Nanobody variants against a DUF1844 domain-containing protein

The site on this DUF1844 domain-containing protein from Verrucomicrobiota is mostly helical, with leucine, valine and methionine side chains set among acidic and basic ones. A binder has to cover the nonpolar surface while leaving each nearby charge either a polar partner or access to water.

Target sequence: MAEVQKDTIGSREDTLRFLDLVGLFSTQGMMALGKLANPATGKAEKNLAAAQLFIDMLDMLERKTRNNLTADEAKVLRSALTDLRLMFVEESKASTEPSKSEAQETGTNETKVRFQKKYD

Starting nanobody: DVQLVESGGGLVQAGGSLRLSCAASGFTSSGSSMYWGRQAPGKGREWVSGIDVRLGVTAYASSVKGRFTISRDNAKNTLYLQMNNLKPEDTALYYCVKGFFPNTSDIDILEEYGYWGQGTQVTVSS

Predicted starting complex, target first:
């Protein structure tokens, strides 16, 4: 049992690295879902195949790290996967129904900190 | 080793503008996002705006969207927050954080594991 080792200085830095890795993949997933504008183009463009890849990478990460994460690490990873999966389902429906002009509606660079239910 | 020093706060009338700066020094291979948080008297901490330095993606809380602009000067390792059309409810201690890209439920985790400064006070009078 190594519960005492969870509070070492090295584990805090590794926790930040893990959370940073989750953030990198989830941000790219959100860009691929058209939820965040690509800063190089200024446009939010969907690529569902790319979005699926980032979701699959995070899902693999969860499986391979199961029972080895701190509570905080597990919470952030689970939250990221939950949010991405919900957005993927929503954007998959939008892709099967022609939208009037997705690029025009996304002219506002609205970024969702939590995907607030009040404002977009 | 990593140090974050905020500046640019002060007293300003409603409708005015301020520009906050956060100078980062030291090195770490972790924490590739930078953020502004704030804490008003008697309230919890609020995430305000962030940038993912690797991707250049910016994000804003709905309460400040359209009024605040986050930017970064990579050569100077300095994060900025341009605050326009300030309101009395923007009165708070503003601090920068170097960490990961959170949602709102993760801000306590971000601040626990991230690197953060002491803050700069912004006071907006009516």
């Amino acid at each position: 049992m190594a519960e005492v080792q969870k509070d070492t200085i090295g584990s805090r830095e590794d926790t930040l690295r893990f959370l940073d890795l989750v953030g990198l993949f989830s941000t790219q997933g959100m860009m691929a879902l058209g939820k965040l504008a690509n800063p190089a183009t200024g446009k939010a463009e969907k690529n569902l195949a790319a979005a699926q890849l980032f979701i699959d990478m995070l899902d693999m990460l969860e499986r391979k790290t199961r029972n080895n994460l701190t509570a905080d690490e597990a919470k952030v990873l689970r939250s990221a996967l939950t949010d991405l999966r919900l957005m993927f389902v929503e954007e998959s429906k939008a892709s099967t129904e022609p939208s009037k002009s997705e690029a025009q509606e996304t002219g506002t660079n609205e970024t969702k900190v939590r995907f607030q239910k009040k404002y977009d | 080793d990593v140090q974050l020093v905020e500046s640019g706060g002060g007293l300003v009338q409603a409708g005015g503008s301020l520009r906050l700066s956060c100078a980062a020094s030291g090195f770490t291979s972790s924490g590739s996002s930078m953020y502004w948080g704030r804490q008003a008297p008697g309230k919890g901490r609020e995430w305000v705006s962030g940038i993912d330095v690797r991707l250049g993606v910016t994000a804003y809380a709905s309460s400040v969207k359209g009024r605040f602009t986050i930017s970064r000067d990579n050569a100077k390792n300095t994060l900025y927050l341009q605050m326009n059309n300030l309101k009395p409810e923007d009165t708070a201690l503003y601090y920068c954080v170097k960490g990961f890209f959170p949602n709102t439920s993760d801000i306590d985790i971000l601040e626990e594991y991230g690197y953060w400064g002491q803050g700069t006070q912004v006071t907006v009078s009516s």

Numbering is sequential along each chain and follows no antibody scheme. All structures and binding changes here come from computer prediction, not from laboratory measurement.

At the start, binder S29 in CDR1 hydrogen-bonds to target R17, and binder G31 and S32 to target D20. CDR2 covers target L24, T27, Q28, M31, L36 and P39, while CDR3 lies against target L16, L19, D72 and their neighbours. Substitutions are always in the binder. Each variant is built on and compared with the reference, the best design so far.

With T28->D, S32->G, L55->R and I109->V, the modelled interaction gets weaker. Glycine 32 keeps the backbone hydrogen bond to target D20 but has no hydroxyl for the side-chain bond. Arginine 55 still meets target L24 and T27 but loses Q28, and the pose shifts. Either loss could contribute. The starting design remains the reference.

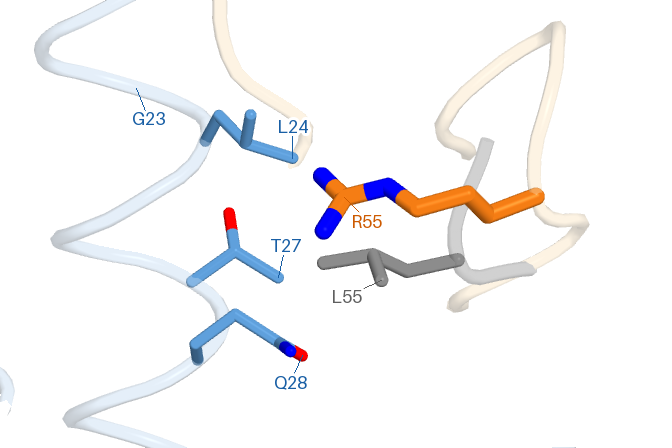
Binder L55->R beside target G23, L24, T27 and Q28, with the old side chain gray, the new one orange and target residues blue. Dashes in these pictures mark polar contacts in a single prediction; the text counts only contacts that most of the models share.

The combination S30->G, G31->R and E112->K is expected to reduce affinity. Arginine 31 trades a backbone hydrogen bond to target D20 for a salt bridge, and lysine 112 turns a like-charge approach to target D72 into another. However, position 30 leaves target L16, the pose shifts and binder R54 comes off target L24. These losses may outweigh the charge pairing.

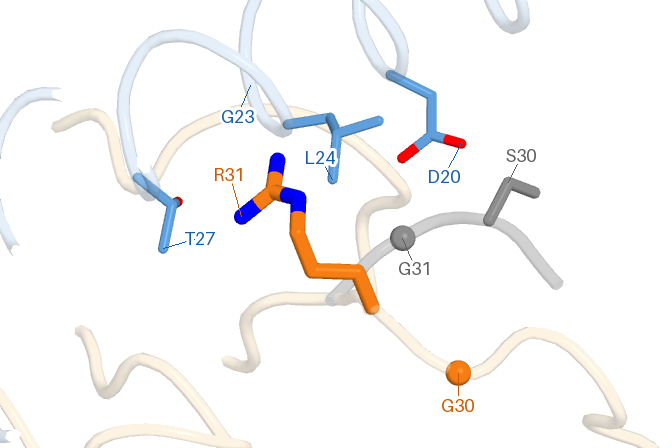
G31->R and S30->G with target D20, G23, L24 and T27, the old binder overlaid on the new pose.

Computed binding goes down with S30->A, S105->P, I109->T and Y113->E. Binder Y113 lies across target R12, T15, L16 and L19 and hydrogen-bonds to target D72, whereas glutamate finds no lasting partner. Threonine 109 also gives up the isoleucine's hold on target D72 and V76. A salt bridge from binder K98 to target D20 appears in the shifted pose, apparently too little to replace the nonpolar contact.

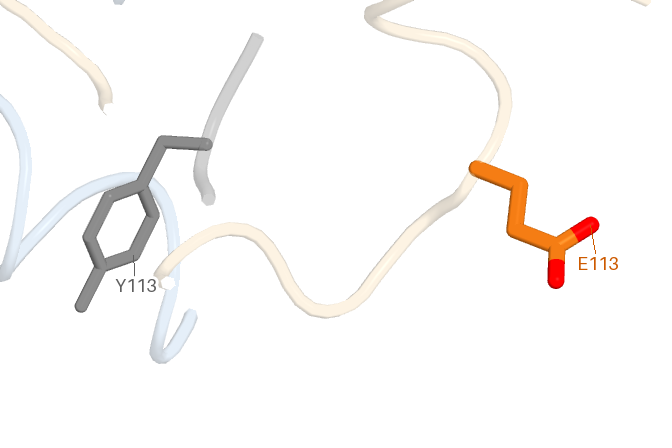
Y113->E, with the old binder overlaid on the new pose and no target residue near enough to draw.

Together, V57->A, F100->V, Y113->N and Y115->S are predicted to destabilize the complex severely. The variant cannot be placed reliably, so its contacts are unknown. Every side chain shrinks, which probably strips cover from target M31, L36 and P39 under CDR2 and from target L16 and L19 under CDR3.

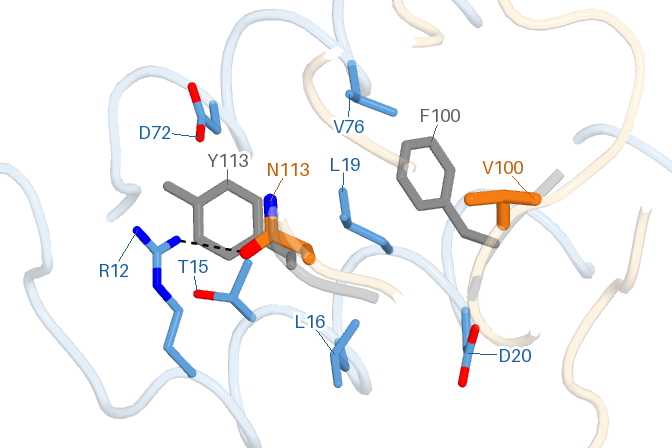
Y113->N and F100->V with target R12, T15, L16, L19, D20 and D72.

With S33->G, F100->P, P102->F and N103->P, the modelled interaction gets stronger. Binder positions 102 and 103 previously only graze the target. In the shifted pose, phenylalanine 102 sits against target L19, V22, G23 and V76, and proline 103 against target T27, M30 and L36. Proline 100 retains target L16 and L19, and binder F101 gains a backbone hydrogen bond to target D20. Wider nonpolar burial is the likely benefit, though no substitution is tested alone. All four enter the reference.

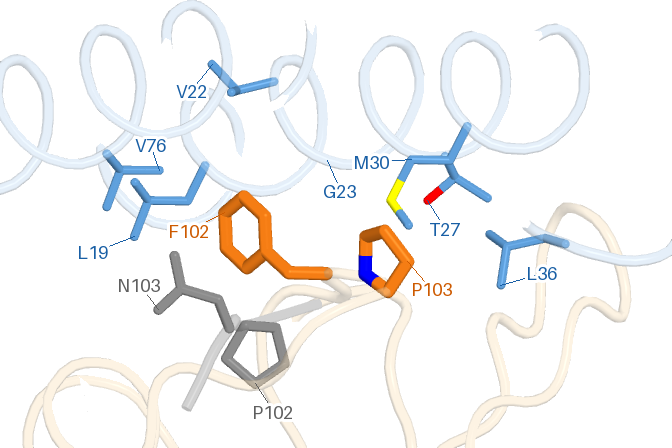
N103->P and P102->F with target L19, V22, G23, T27, M30, L36 and V76, the old binder overlaid on the new pose.

The set T104->H, G114->L and Y115->H is predicted to be harmless but brings no clear gain. Histidine 104 keeps target M30, adds target S26 and L84 and hydrogen-bonds to target D83, while leucine 114 reaches target F115. As the pose moves, binder F101 loses its bond to target D20, so gains and losses may cancel. The reference is unchanged.

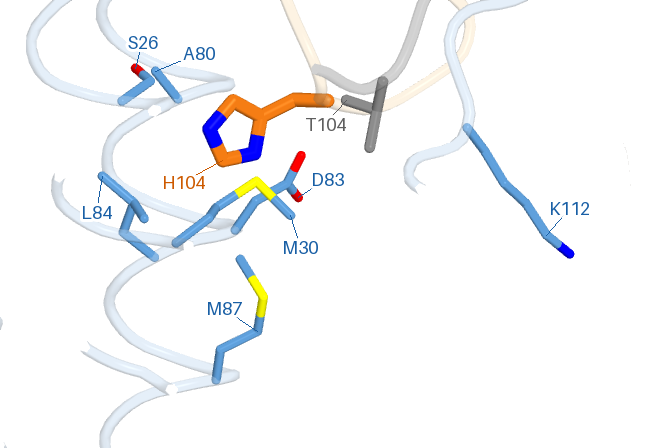
T104->H among target S26, M30, D83 and L84.

Computed binding falls sharply with S32->N, F101->L, F102->L and Y113->L. Leucine 102 only brushes target L19, and leucine 113 replaces the tyrosine's broad contact with just a backbone hydrogen bond to target R12. Asparagine 32 loses the side-chain bond to target D20. Although leucine 101 picks up target G23 and L24, the result suggests that leucine cannot stand in for the rings at 102 and 113.

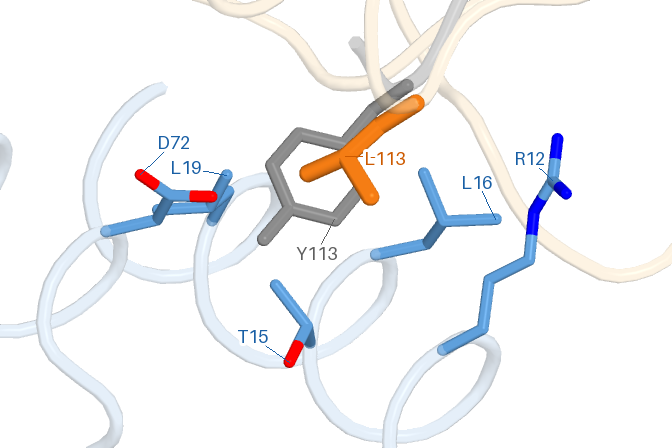
Y113->L with target R12, T15, L16, L19 and D72.

The variant carrying S30->Y, S32->Y and L55->G is expected to reduce affinity greatly. No dependable pose emerges. Judging from the reference, tyrosine may be too large to reproduce the bond from binder S32 to target D20, and glycine removes the side chain that covers target L24 and T27.

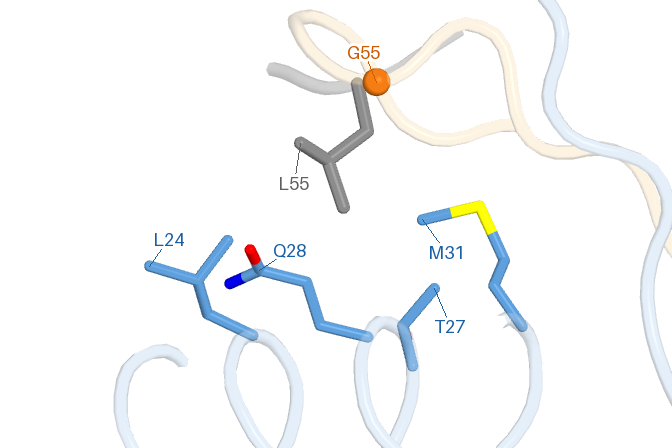
L55->G with target L24, T27, Q28 and M31, the variant overlaid on the reference pose.

With S32->Q, G56->V, P103->L and D106->N, the modelled interaction becomes much weaker. The binder's placement is again uncertain. Plausible costs are a longer side chain where serine fits against target D20, and loss of the proline that restrains CDR3 beside target T27, M30 and L36.

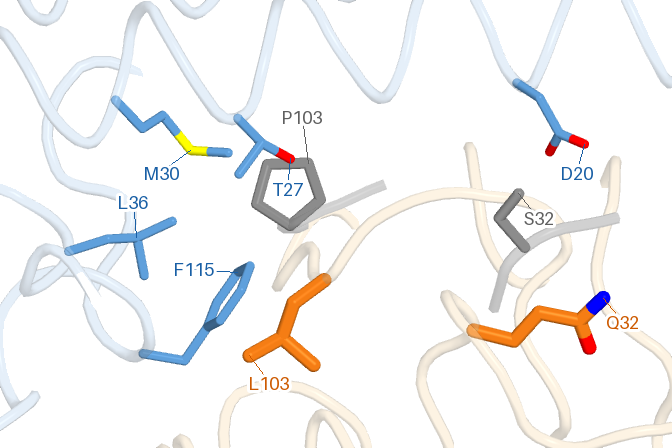
P103->L and S32->Q with target D20, T27, M30 and L36.

Combining G31->K, S32->Y, L55->K and T58->S is predicted to be very harmful. There is no trustworthy pose to inspect. The serine that bonds to target D20 is replaced once more, and a charge takes the place of leucine beside nonpolar target L24. Either could be responsible.

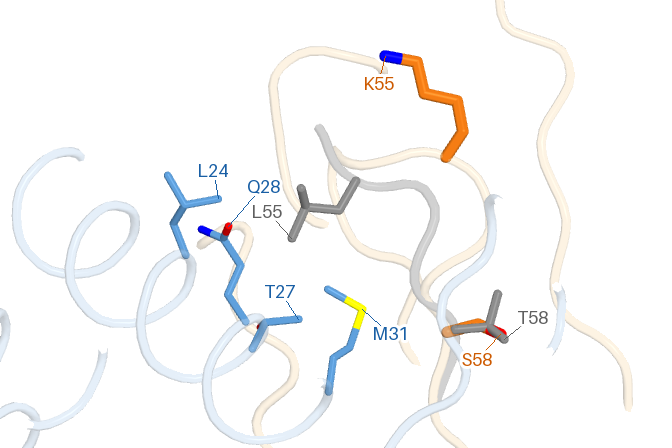
L55->K and T58->S with target L24, T27, Q28 and M31, the variant overlaid on the reference pose.

S30->R, P100->L, I107->L and D108->V lower computed binding. Arginine 30 gains a salt bridge to target E13, and leucine 100 touches target D20 as well as L16 and L19. Binder positions 107 and 108 make no persistent contact before or after. The pose shifts and binder F101 loses its backbone bond to target D20, which suggests that proline 100 helps shape this loop.

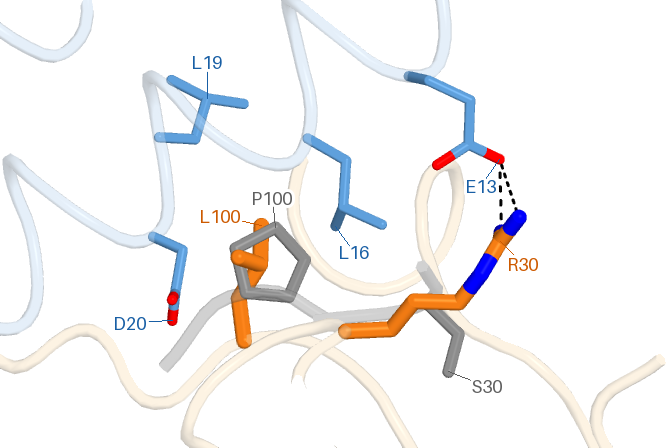
P100->L and S30->R with target E13, L16, L19 and D20.

The combination T28->P, S30->G and G31->R is expected to enhance affinity. Where glycine 31 hardly reaches the target, arginine forms a salt bridge with target E13, leans on target L16 and makes a backbone hydrogen bond to target D20. Proline 28 and glycine 30 make only glancing contacts. The same substitutions at 30 and 31 appear in an earlier losing variant, where arginine pairs with target D20, so their value seems to depend on the surrounding sequence and pose. This variant becomes the reference.

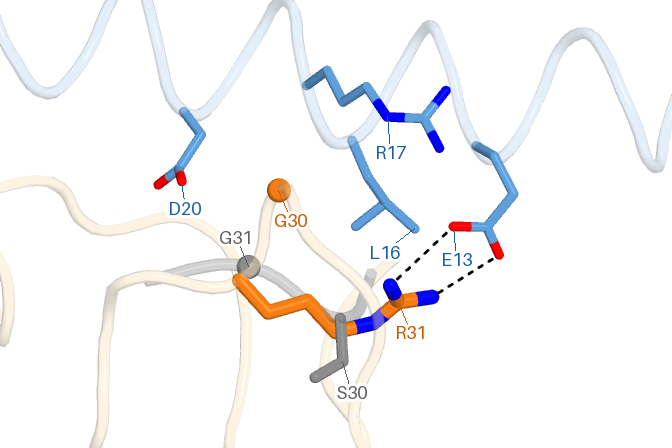
G31->R and S30->G with target E13, L16, R17 and D20.

With S29->D, G30->V and T58->F, computed binding drops steeply. Aspartate 29 loses the serine's hydrogen bond to target R17 and forms no salt bridge, despite its complementary charge. Valine 30 now rests on that arginine, and phenylalanine 58 has no stable contact. Binder R31 loses its links to target E13 and D20, perhaps because CDR1 is rearranged.

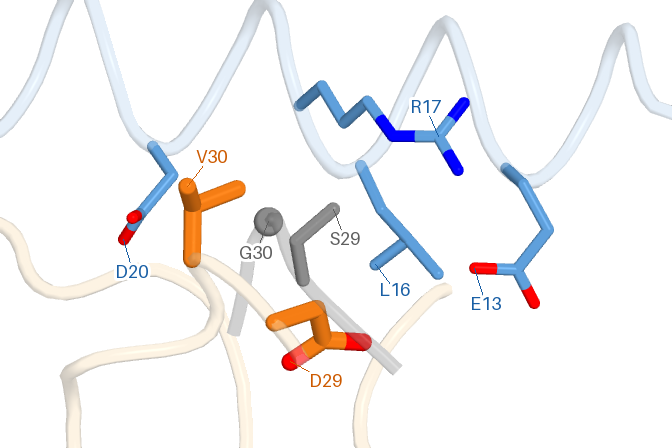
G30->V and S29->D with target E13, L16, R17 and D20.

D52->E, R54->K and L55->V are predicted to destabilize the complex markedly. In the reference, binder R54 forms a salt bridge with target D20, hydrogen-bonds to its backbone and lies along target L24. Lysine does none of this. Valine 55 loses target L24, T27 and Q28, and contacts in the other loops loosen too. Each substitution preserves charge or nonpolar character, so shape and reach probably matter here.

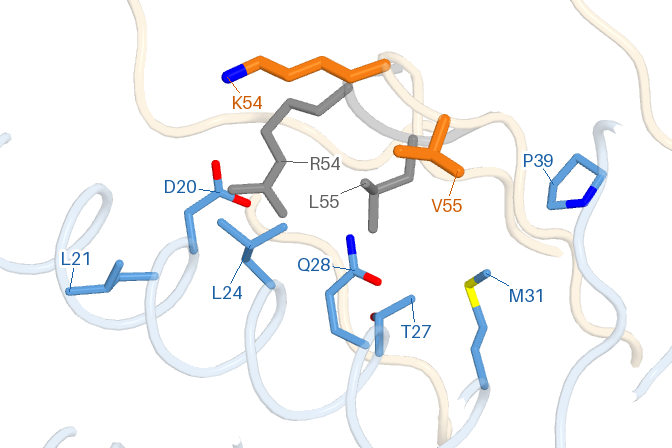
L55->V and R54->K with target D20, L24, T27, Q28 and P39.

D52->H, T104->R, S105->V and E112->K are predicted to stabilize the complex. Lysine 112 keeps the backbone hydrogen bond to target R12 and exchanges the glutamate's salt bridge with that residue for one with target D72. Arginine 104 retains target M30, histidine 52 skims target L24, and valine 105 has no lasting contact. The new charge pairing may help, but binder R31 and R54 lose hydrogen bonds to target D20, so the contacts do not fully explain the gain. All four substitutions are carried forward.

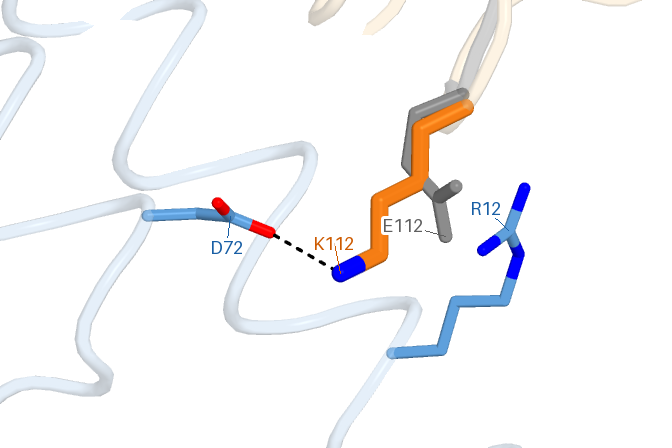
E112->K with target R12 and D72.

With R31->L, V57->Y, G99->N and R104->H, the modelled interaction gets far weaker. Leucine 31 touches target L16 but cannot pair with target E13. Tyrosine 57 keeps only target P39 from the patch that valine covers, suggesting it is too bulky. Histidine 104 leaves target M30, and binder S29 and L55 lose target R17 and L24, respectively. The reference stands.

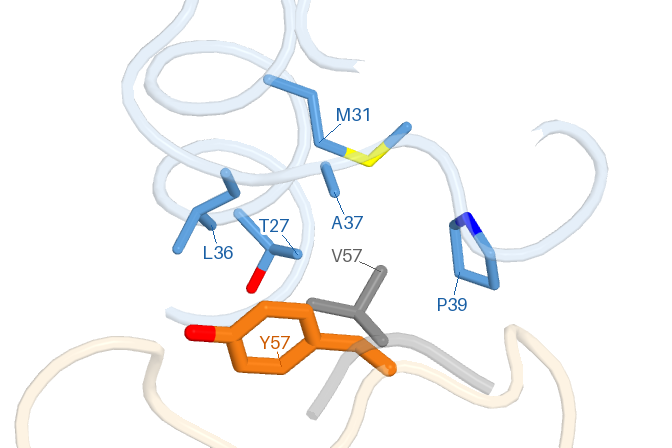
V57->Y with target T27, M31, L36, A37 and P39.

The best design overall carries T28->P, S30->G, G31->R, S33->G, D52->H, F100->P, P102->F, N103->P, T104->R, S105->V and E112->K. Its predicted binding is far stronger than that of the starting nanobody, and its interface is modelled with confidence.

Final sequence: DVQLVESGGGLVQAGGSLRLSCAASGFPSGRSGMYWGRQAPGKGREWVSGIHVRLGVTAYASSVKGRFTISRDNAKNTLYLQMNNLKPEDTALYYCVKGPFFPRVDIDILEKYGYWGQGTQVTVSS

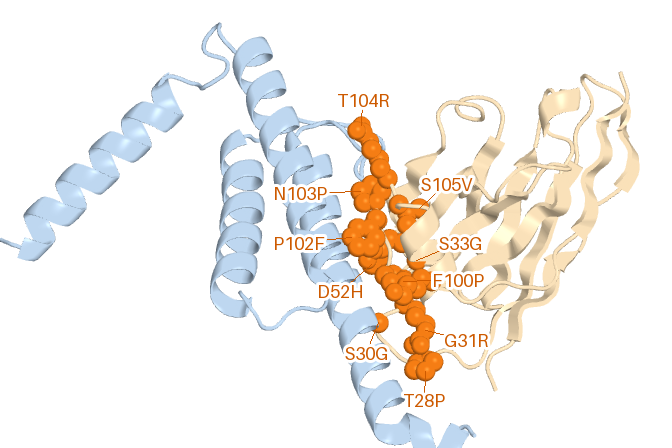
The whole final complex, with the target pale blue, the binder pale orange and side chains that differ from the start as orange spheres.

The predictions favor a binder that covers this target's nonpolar face with rings from CDR3: proline 100 and tyrosine 113 over target L16 and L19, phenylalanine 102 against target L19, V22, G23 and V76, and proline 103 against target T27, M30 and L36. Aliphatic side chains complete the cover, with leucine 55 on target L24, valine 57 on target M31, L36 and P39, and isoleucine 109 on target V76.

For the target's charges, the predictions favor small hydroxyl side chains, serine 32 for target D20 and serine 29 for target R17. With the remodelled CDR3 in place, they also favor arginine 31 for target E13 and lysine 112 for target D72. They argue against replacing binder S32, L55, V57 or Y113, since every variant that does so fares worse, although always alongside other substitutions. They also disfavor gaining a salt bridge at the cost of existing nonpolar contact or the CDR3 backbone bond to target D20.